# Fitting a nanobody to ribosomal protein L18

The target is 50S ribosomal protein L18 from a flowering plant: MMKSKYVLRVFLSAKHMTANVVEWNERRVVAEASTVEHAISNAFEWGRSCNEKAAESIGEVLAMRLKTEEPGARSGVHIDVENEIKKKGVECKEGIWAVINALRNRGVKVITDEDHNKGS

The starting binder is a 125-residue nanobody: QVQLQESGGGLVQPGGSLRLSCAASGFTIIVYSMSWVRQAPGEGREWVSYIEAFDGETYYADSVKGRFTIARDNVKNTLYLLMDSLKSDDTAVYYCARKQGATGPYDDLSGYRVWGQGTQVTVSS

Co-folded model of the target and the binder:
Amino acid sequence: MMKSKYVLRVFLSAKHMTANVVEWNERRVVAEASTVEHAISNAFEWGRSCNEKAAESIGEVLAMRLKTEEPGARSGVHIDVENEIKKKGVECKEGIWAVINALRNRGVKVITDEDHNKGS
Amino acid sequence: QVQLQESGGGLVQPGGSLRLSCAASGFTIIVYSMSWVRQAPGEGREWVSYIEAFDGETYYADSVKGRFTIARDNVKNTLYLLMDSLKSDDTAVYYCARKQGATGPYDDLSGYRVWGQGTQVTVSS
Repeated sequence: MMKSKYVLRVFLSAKHMTANVVEWNERRVVAEASTVEHAISNAFEWGRSCNEKAAESIGEVLAMRLKTEEPGARSGVHIDVENEIKKKGVECKEGIWAVINALRNRGVKVITDEDHNKGS
Repeated sequence: QVQLQESGGGLVQPGGSLRLSCAASGFTIIVYSMSWVRQAPGEGREWVSYIEAFDGETYYADSVKGRFTIARDNVKNTLYLLMDSLKSDDTAVYYCARKQGATGPYDDLSGYRVWGQGTQVTVSS
């Protein structure tokens, strides 16, 4: 078992949304993007809801940084979408998927629990 | 390989000017926030200036505000520090550094993981 495993995580604070990719074995954050960055915050909608436009921008910037930091991660980044929705609430479902879809549109293979659960 | 390489330091008289360069390789400079940081003899590292990824918003330590200018050239993938009105207190090794995290304060040096090897600036009469 020499293959690294990468995990996409999404975080909400009172004012900000952040996503990062972590190398699971060493718990090392390999790339991160957040609405604290001015280029991303311009898409931010007020309130605690997962803003889809901001989430899309997070995913785009995250993909750019991932290409630099850990190109091998682009072949497989895992996220348990059901668990993320459970932790953040159903109203964040669209934001979580906006991050995932922005990564996919940039050529990052994102592997979800829904892909696994569907059996293909 | 992600690398930063500073150059342009030297010996200069008080009131003089220098331009420091920081050539980045292995990554695209506009994608990351970056800083200049200096270390005077016998002292800890001191944050000097910051430029934010993409939008390029800039910030300066009070000790250099109005005298130093941070800039980047995205075609050459290079960060600059233009230093004017140099004083003896500006004598230090100058480093460029790339911010790793997206969320920490720009003047918290613990947020920087990629560093150059430094270039010496000496201001003496």

The site spans a strand carrying target Val29 and Glu32, a loop carrying Glu37, and helical surfaces around His38 and from Val61 to Glu69. Of the nanobody's three binding loops, CDR1 lies against target Met64, Arg65 and Thr68, CDR2 covers His38 and Ala39, and CDR3 reaches both Glu69 and the strand.

All structures and binding effects described here come from computation, and none has been measured. Residues are numbered sequentially along each chain, without an antibody numbering scheme.

## 1. Val31 to Ile and Tyr32 to Gly

Changing Val31 to Ile and Tyr32 to Gly in CDR1 is predicted to impair binding. In the starting design, Val31 rests against target Met64 and Arg65, while Tyr32 lies along Arg65 and Thr68 and hydrogen-bonds to Glu69 and the Arg65 backbone.

The variant cannot be placed reliably on the target. Losing the entire tyrosine side chain is a plausible cause, though this trial does not separate the replacements. The starting design stays.

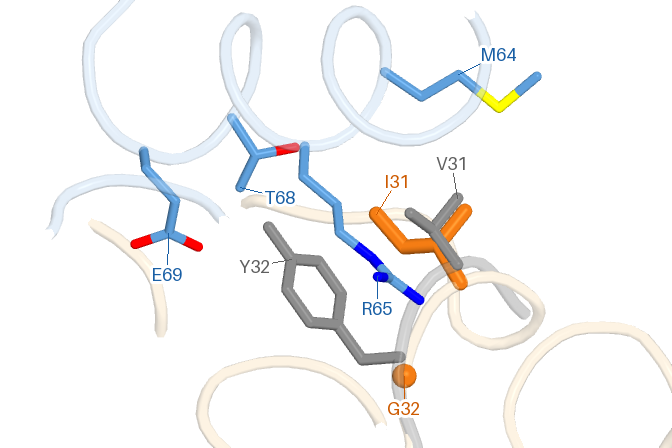
Val31 to Ile and Tyr32 to Gly laid onto the earlier pose, with old side chains gray, new ones orange, and target Met64, Arg65, Thr68 and Glu69 blue. Only one of the repeated predictions is pictured each time, with dashes for its possible hydrogen bonds; the description keeps to bonds found in a majority of the models.

## 2. Gly101 to Leu

With Gly101 to Leu in CDR3, the modelled interaction gets stronger. Glycine only grazes target Glu32, whereas leucine settles against Val29, and neighbouring binder Gln100 gains a hydrogen bond to the backbone of target Val30. Covering a nonpolar patch on the strand probably contributes. Leu101 is carried forward.

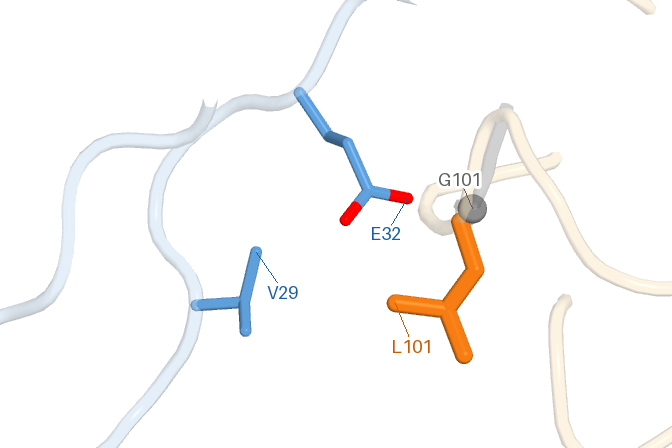
Gly101 to Leu, with target Val29 and Glu32.

## 3. Val31 to Ile and Ala102 to Pro

Together, Val31 to Ile in CDR1 and Ala102 to Pro in CDR3 are predicted to be highly advantageous. Ile31 keeps the contact with target Met64 and the backbone hydrogen bond to Arg65, and also leans against that arginine. Pro102 stays against target Glu32 and Glu37 but gives up alanine's Ala33 contact and backbone hydrogen bond to Glu32. Binder Leu101 now reaches Glu32, while Gln100 loses its bond to the strand.

Isoleucine may fill its space better, and proline may stiffen the loop in a useful shape, but neither can take sole credit. Both enter the best design so far.

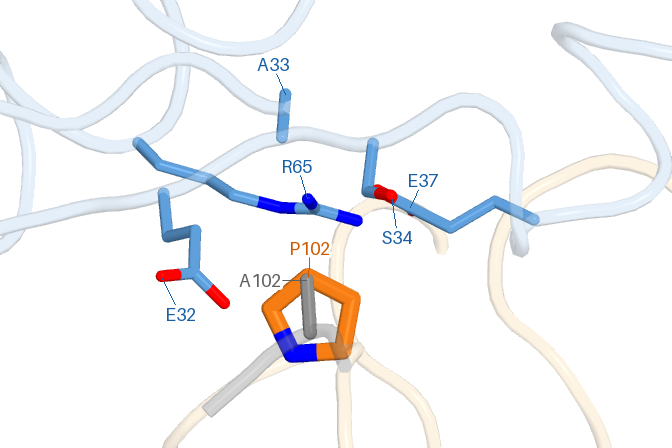
Ala102 to Pro, with target Glu32, Ala33, Ser34, Glu37 and Arg65.

## 4. Tyr32 to Asn

Tyr32 to Asn is expected to hurt badly. The tyrosine spreads across target Arg65, Thr68 and Glu69 and hydrogen-bonds to the last, while the variant has no dependable bound position. Asparagine can also form hydrogen bonds, but probably lacks the reach and broad face needed here. Tyr32 remains.

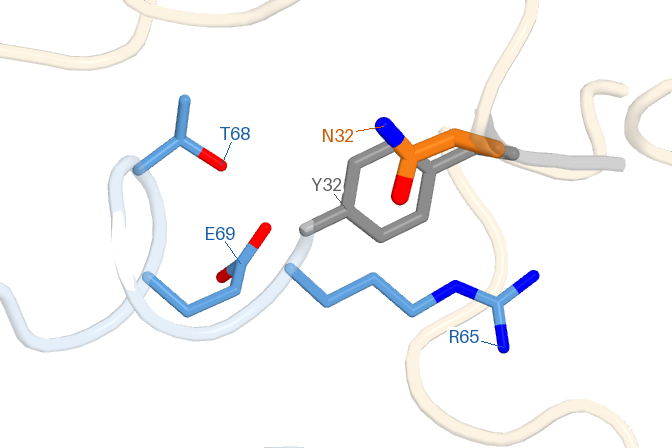
Tyr32 to Asn, beside target Arg65, Thr68 and Glu69.

## 5. Glu52 to Asn and Thr103 to Ser

The modelled interaction gets much weaker with Glu52 to Asn in CDR2 and Thr103 to Ser in CDR3. In the best design so far, Glu52 touches target Glu37 and hydrogen-bonds to both the backbone and side chain of His38, while Thr103 hydrogen-bonds to target Glu32. Trimming both side chains may loosen two anchors at once, but the variant's placement is too uncertain to tell. Neither replacement is kept.

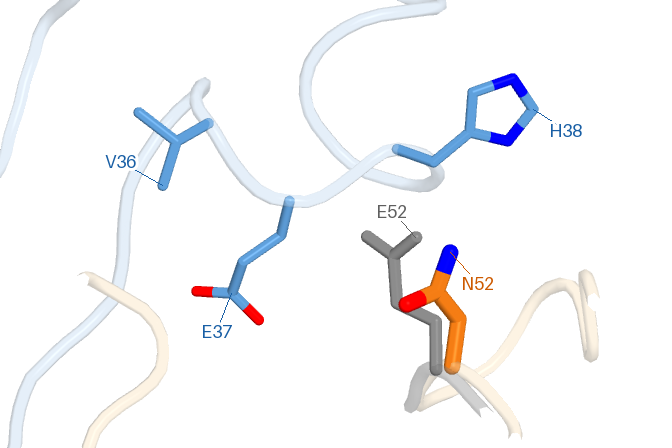
Glu52 to Asn, near target Val36, Glu37 and His38.

## 6. Gln100 to Asn

Gln100 to Asn in CDR3 is predicted to be tolerated, with essentially no change. Glutamine merely brushes target Glu69, and asparagine makes no lasting contact, suggesting that this side chain contributes little. Binder Glu52 also loses touch with target Glu37 at no evident cost. The design keeps Gln100.

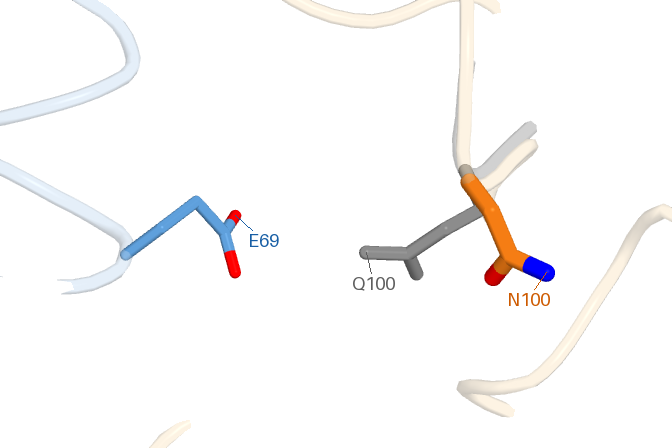
Gln100 to Asn, with target Glu69.

## 7. Glu52 to Leu

On its own, Glu52 to Leu is predicted to be damaging. Leucine still sits against target His38, and binder Asp55 gains contact with that histidine, but glutamate's hydrogen bonds and its contact with Glu37 disappear. Nonpolar contact apparently cannot substitute for a polar grip on His38, so Glu52 stays.

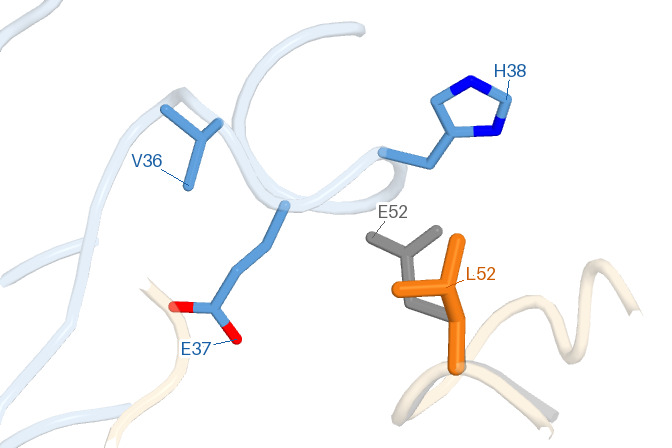
Glu52 to Leu, near target Val36, Glu37 and His38.

## 8. Leu101 to Tyr and Pro102 to Val

Combining Leu101 to Tyr with Pro102 to Val is predicted to impair binding severely. Tyr101 retains target Val29 but loses Glu32, and binder Thr103 loses its hydrogen bond to that glutamate. Val102 restores the Ala33 contact and the backbone bond to Glu32 seen with alanine, yet these do not compensate. A looser loop or an awkward aromatic ring could be responsible, and the pair is dropped.

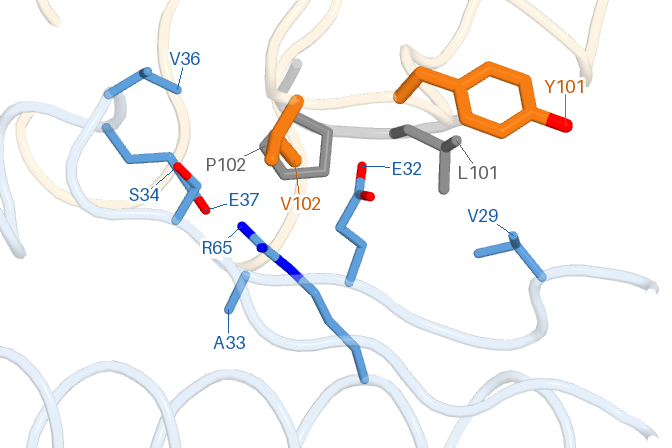
Leu101 to Tyr and Pro102 to Val, with target residues including Val29, Glu32, Ala33 and Glu37.

## 9. Glu52 to Leu and Asp55 to Glu

Glu52 to Leu with Asp55 to Glu, both in CDR2, is expected to hurt greatly. Where Asp55 rests on target Ala39, the longer Glu55 hydrogen-bonds to His38 and Asn42. Leu52, however, has no stable contact in place of glutamate's hold on His38. The setback exceeds that of Leu52 alone, suggesting that Glu55 adds harm in this setting despite its new bonds. Neither is adopted.

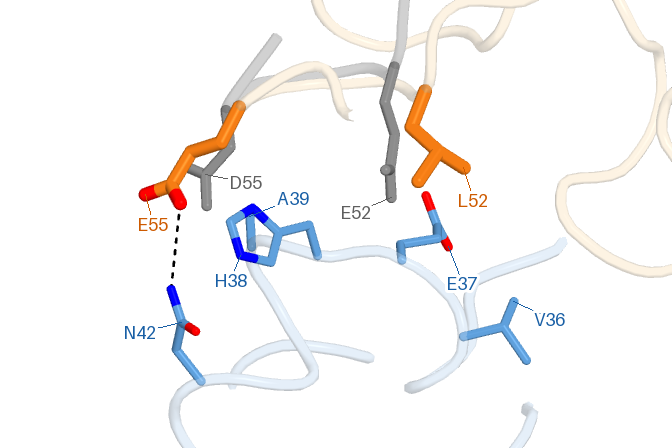
Glu52 to Leu and Asp55 to Glu, with target Val36, Glu37, His38, Ala39 and Asn42.

## 10. Thr103 to Ser

With only Thr103 to Ser, the modelled interaction gets weaker. Serine preserves the hydrogen bond to target Glu32 and adds another through its backbone, so the contacts do not explain the loss. Threonine's extra methyl group may help shape the loop, and Thr103 is retained.

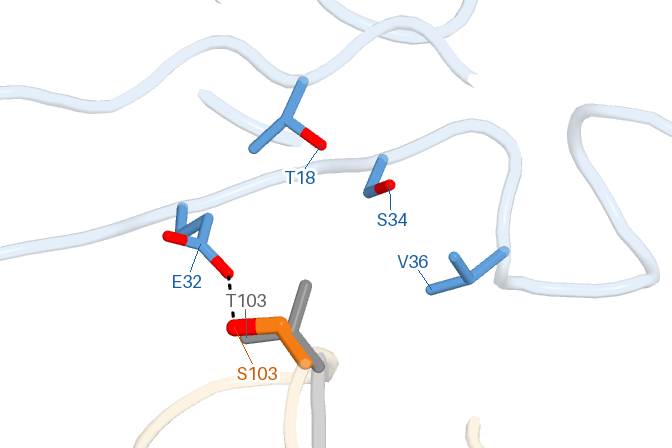
Thr103 to Ser, among target Thr18, Glu32, Ser34 and Val36.

## 11. Glu57 to His

Glu57 to His in CDR2 is predicted to improve binding. Both side chains lie against target His38. Nearby, binder Asp55 gains contact with His38, and Glu52 parts from target Glu37. The ring may fit His38 better, or removing a negative charge may ease repulsion within this acidic binder loop. His57 joins the best design so far.

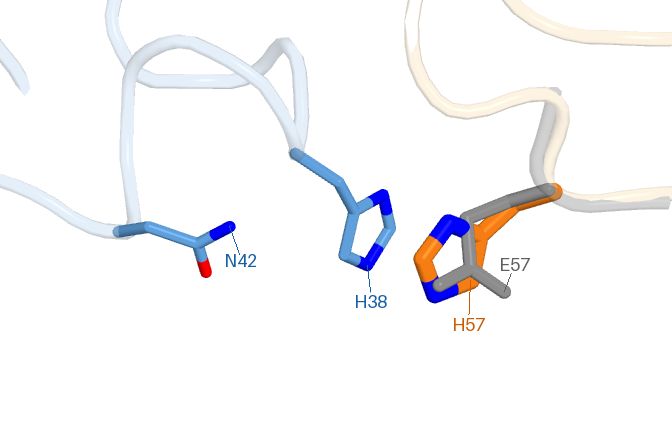
Glu57 to His, beside target His38 and Asn42.

## 12. Ala53 to Pro and Arg98 to Gly

Ala53 to Pro in CDR2 and Arg98 to Gly in CDR3 are together predicted to be very damaging. Ala53 only skims target Glu37, Ala39 and Arg65, while Arg98 forms a salt bridge with Glu69. No trustworthy arrangement emerges for the variant. Removing the charge pair is a likely cost, but proline could also distort CDR2. Both are discarded.

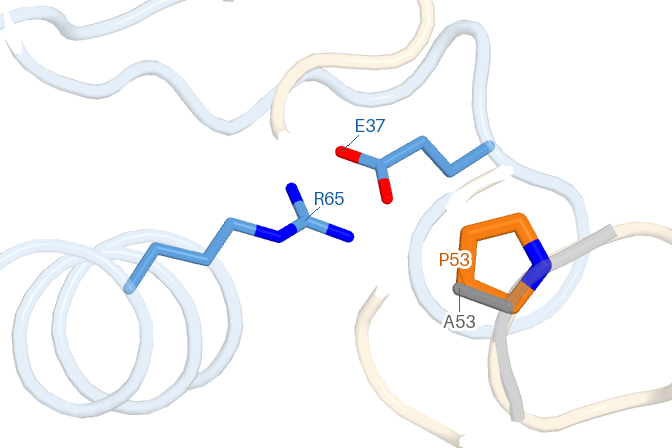
Ala53 to Pro laid onto the earlier pose, with target Glu37 and Arg65.

## 13. Tyr32 to Thr and Leu101 to Ile

After Tyr32 to Thr and Leu101 to Ile, the modelled interaction gets far weaker. Ile101 touches target Val29 and Glu32 just as leucine does, but Thr32 maintains none of tyrosine's contacts with Arg65, Thr68 and Glu69. That points toward the missing tyrosine, consistent with trial 4, without clearing isoleucine. The best design so far is unchanged.

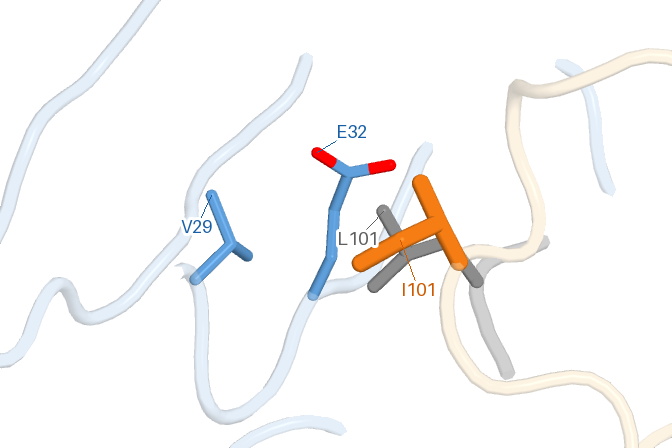
Leu101 to Ile, with target Val29 and Glu32.

## 14. Ala53 to Met

Ala53 to Met is expected to hurt substantially. Compared with alanine's light touch, methionine presses against target Glu37, Ala39 and Val61, but binder Phe54 loses its own contact with Val61. The larger side chain seems to crowd out a well-placed neighbour. Ala53 stays.

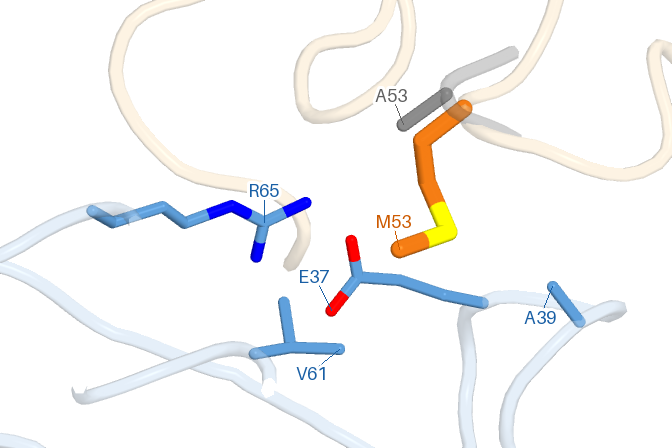
Ala53 to Met, among target Glu37, Ala39, Val61 and Arg65.

## 15. Tyr32 to Ile and Asp55 to Tyr

Pairing Tyr32 to Ile with Asp55 to Tyr is predicted to impair binding. Tyr55 keeps aspartate's contacts with target His38 and Ala39 and adds a hydrogen bond to Asn42. Ile32, though, scarcely reaches target Arg65 and Glu69 and loses tyrosine's hydrogen bonds. That loss probably outweighs any benefit from Tyr55, and neither replacement is kept.

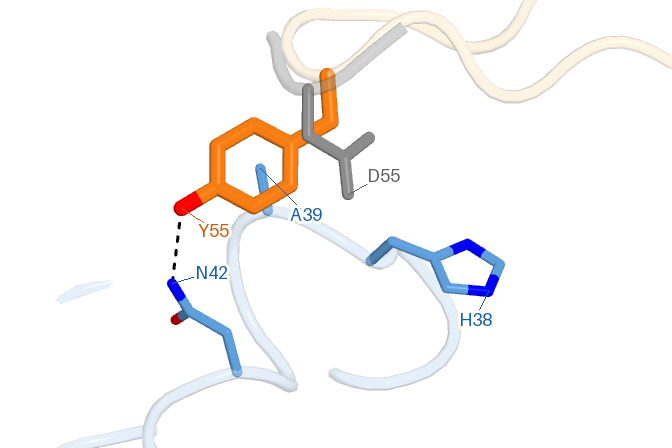
Asp55 to Tyr, beside target His38, Ala39 and Asn42.

## What this target wants

The best design overall is: QVQLQESGGGLVQPGGSLRLSCAASGFTIIIYSMSWVRQAPGEGREWVSYIEAFDGHTYYADSVKGRFTIARDNVKNTLYLLMDSLKSDDTAVYYCARKQLPTGPYDDLSGYRVWGQGTQVTVSS

It carries Val31 to Ile, Glu57 to His, Gly101 to Leu and Ala102 to Pro. Its predicted binding is far better than that of the starting design, and its interface is modelled with confidence.

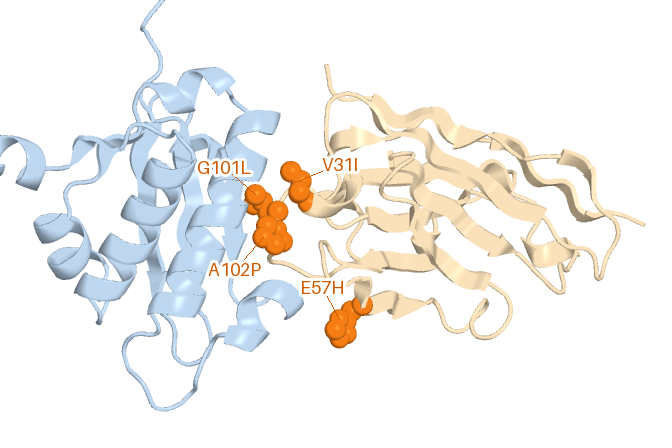
The final complex, with the target pale blue, the binder pale orange and side chains that differ from the start as orange spheres.

Along the target helix bearing Arg65 and Glu69, the predictions favor binder Tyr32, which combines a broad ring with a hydrogen-bonding tip. Every variant lacking it fares worse. Nonpolar Ile31 and Phe54 cover target Met64, and positively charged Arg98 pairs with Glu69, although none of these three is tested alone.

Around target His38, the predictions favor a hydrogen-bonding glutamate at binder position 52, histidine at 57 and a small residue at 53 that leaves room for Phe54. Along the strand bearing target Val29 and Glu32, they favor nonpolar leucine at 101 and threonine at 103, with proline at 102 supported as part of a paired change.

The changes to avoid, by these predictions, are shrinking Tyr32, making position 52 nonpolar and adding bulk at 53. Extra hydrogen bonds alone are a poor guide, since several variants gain them while the modelled interaction gets weaker.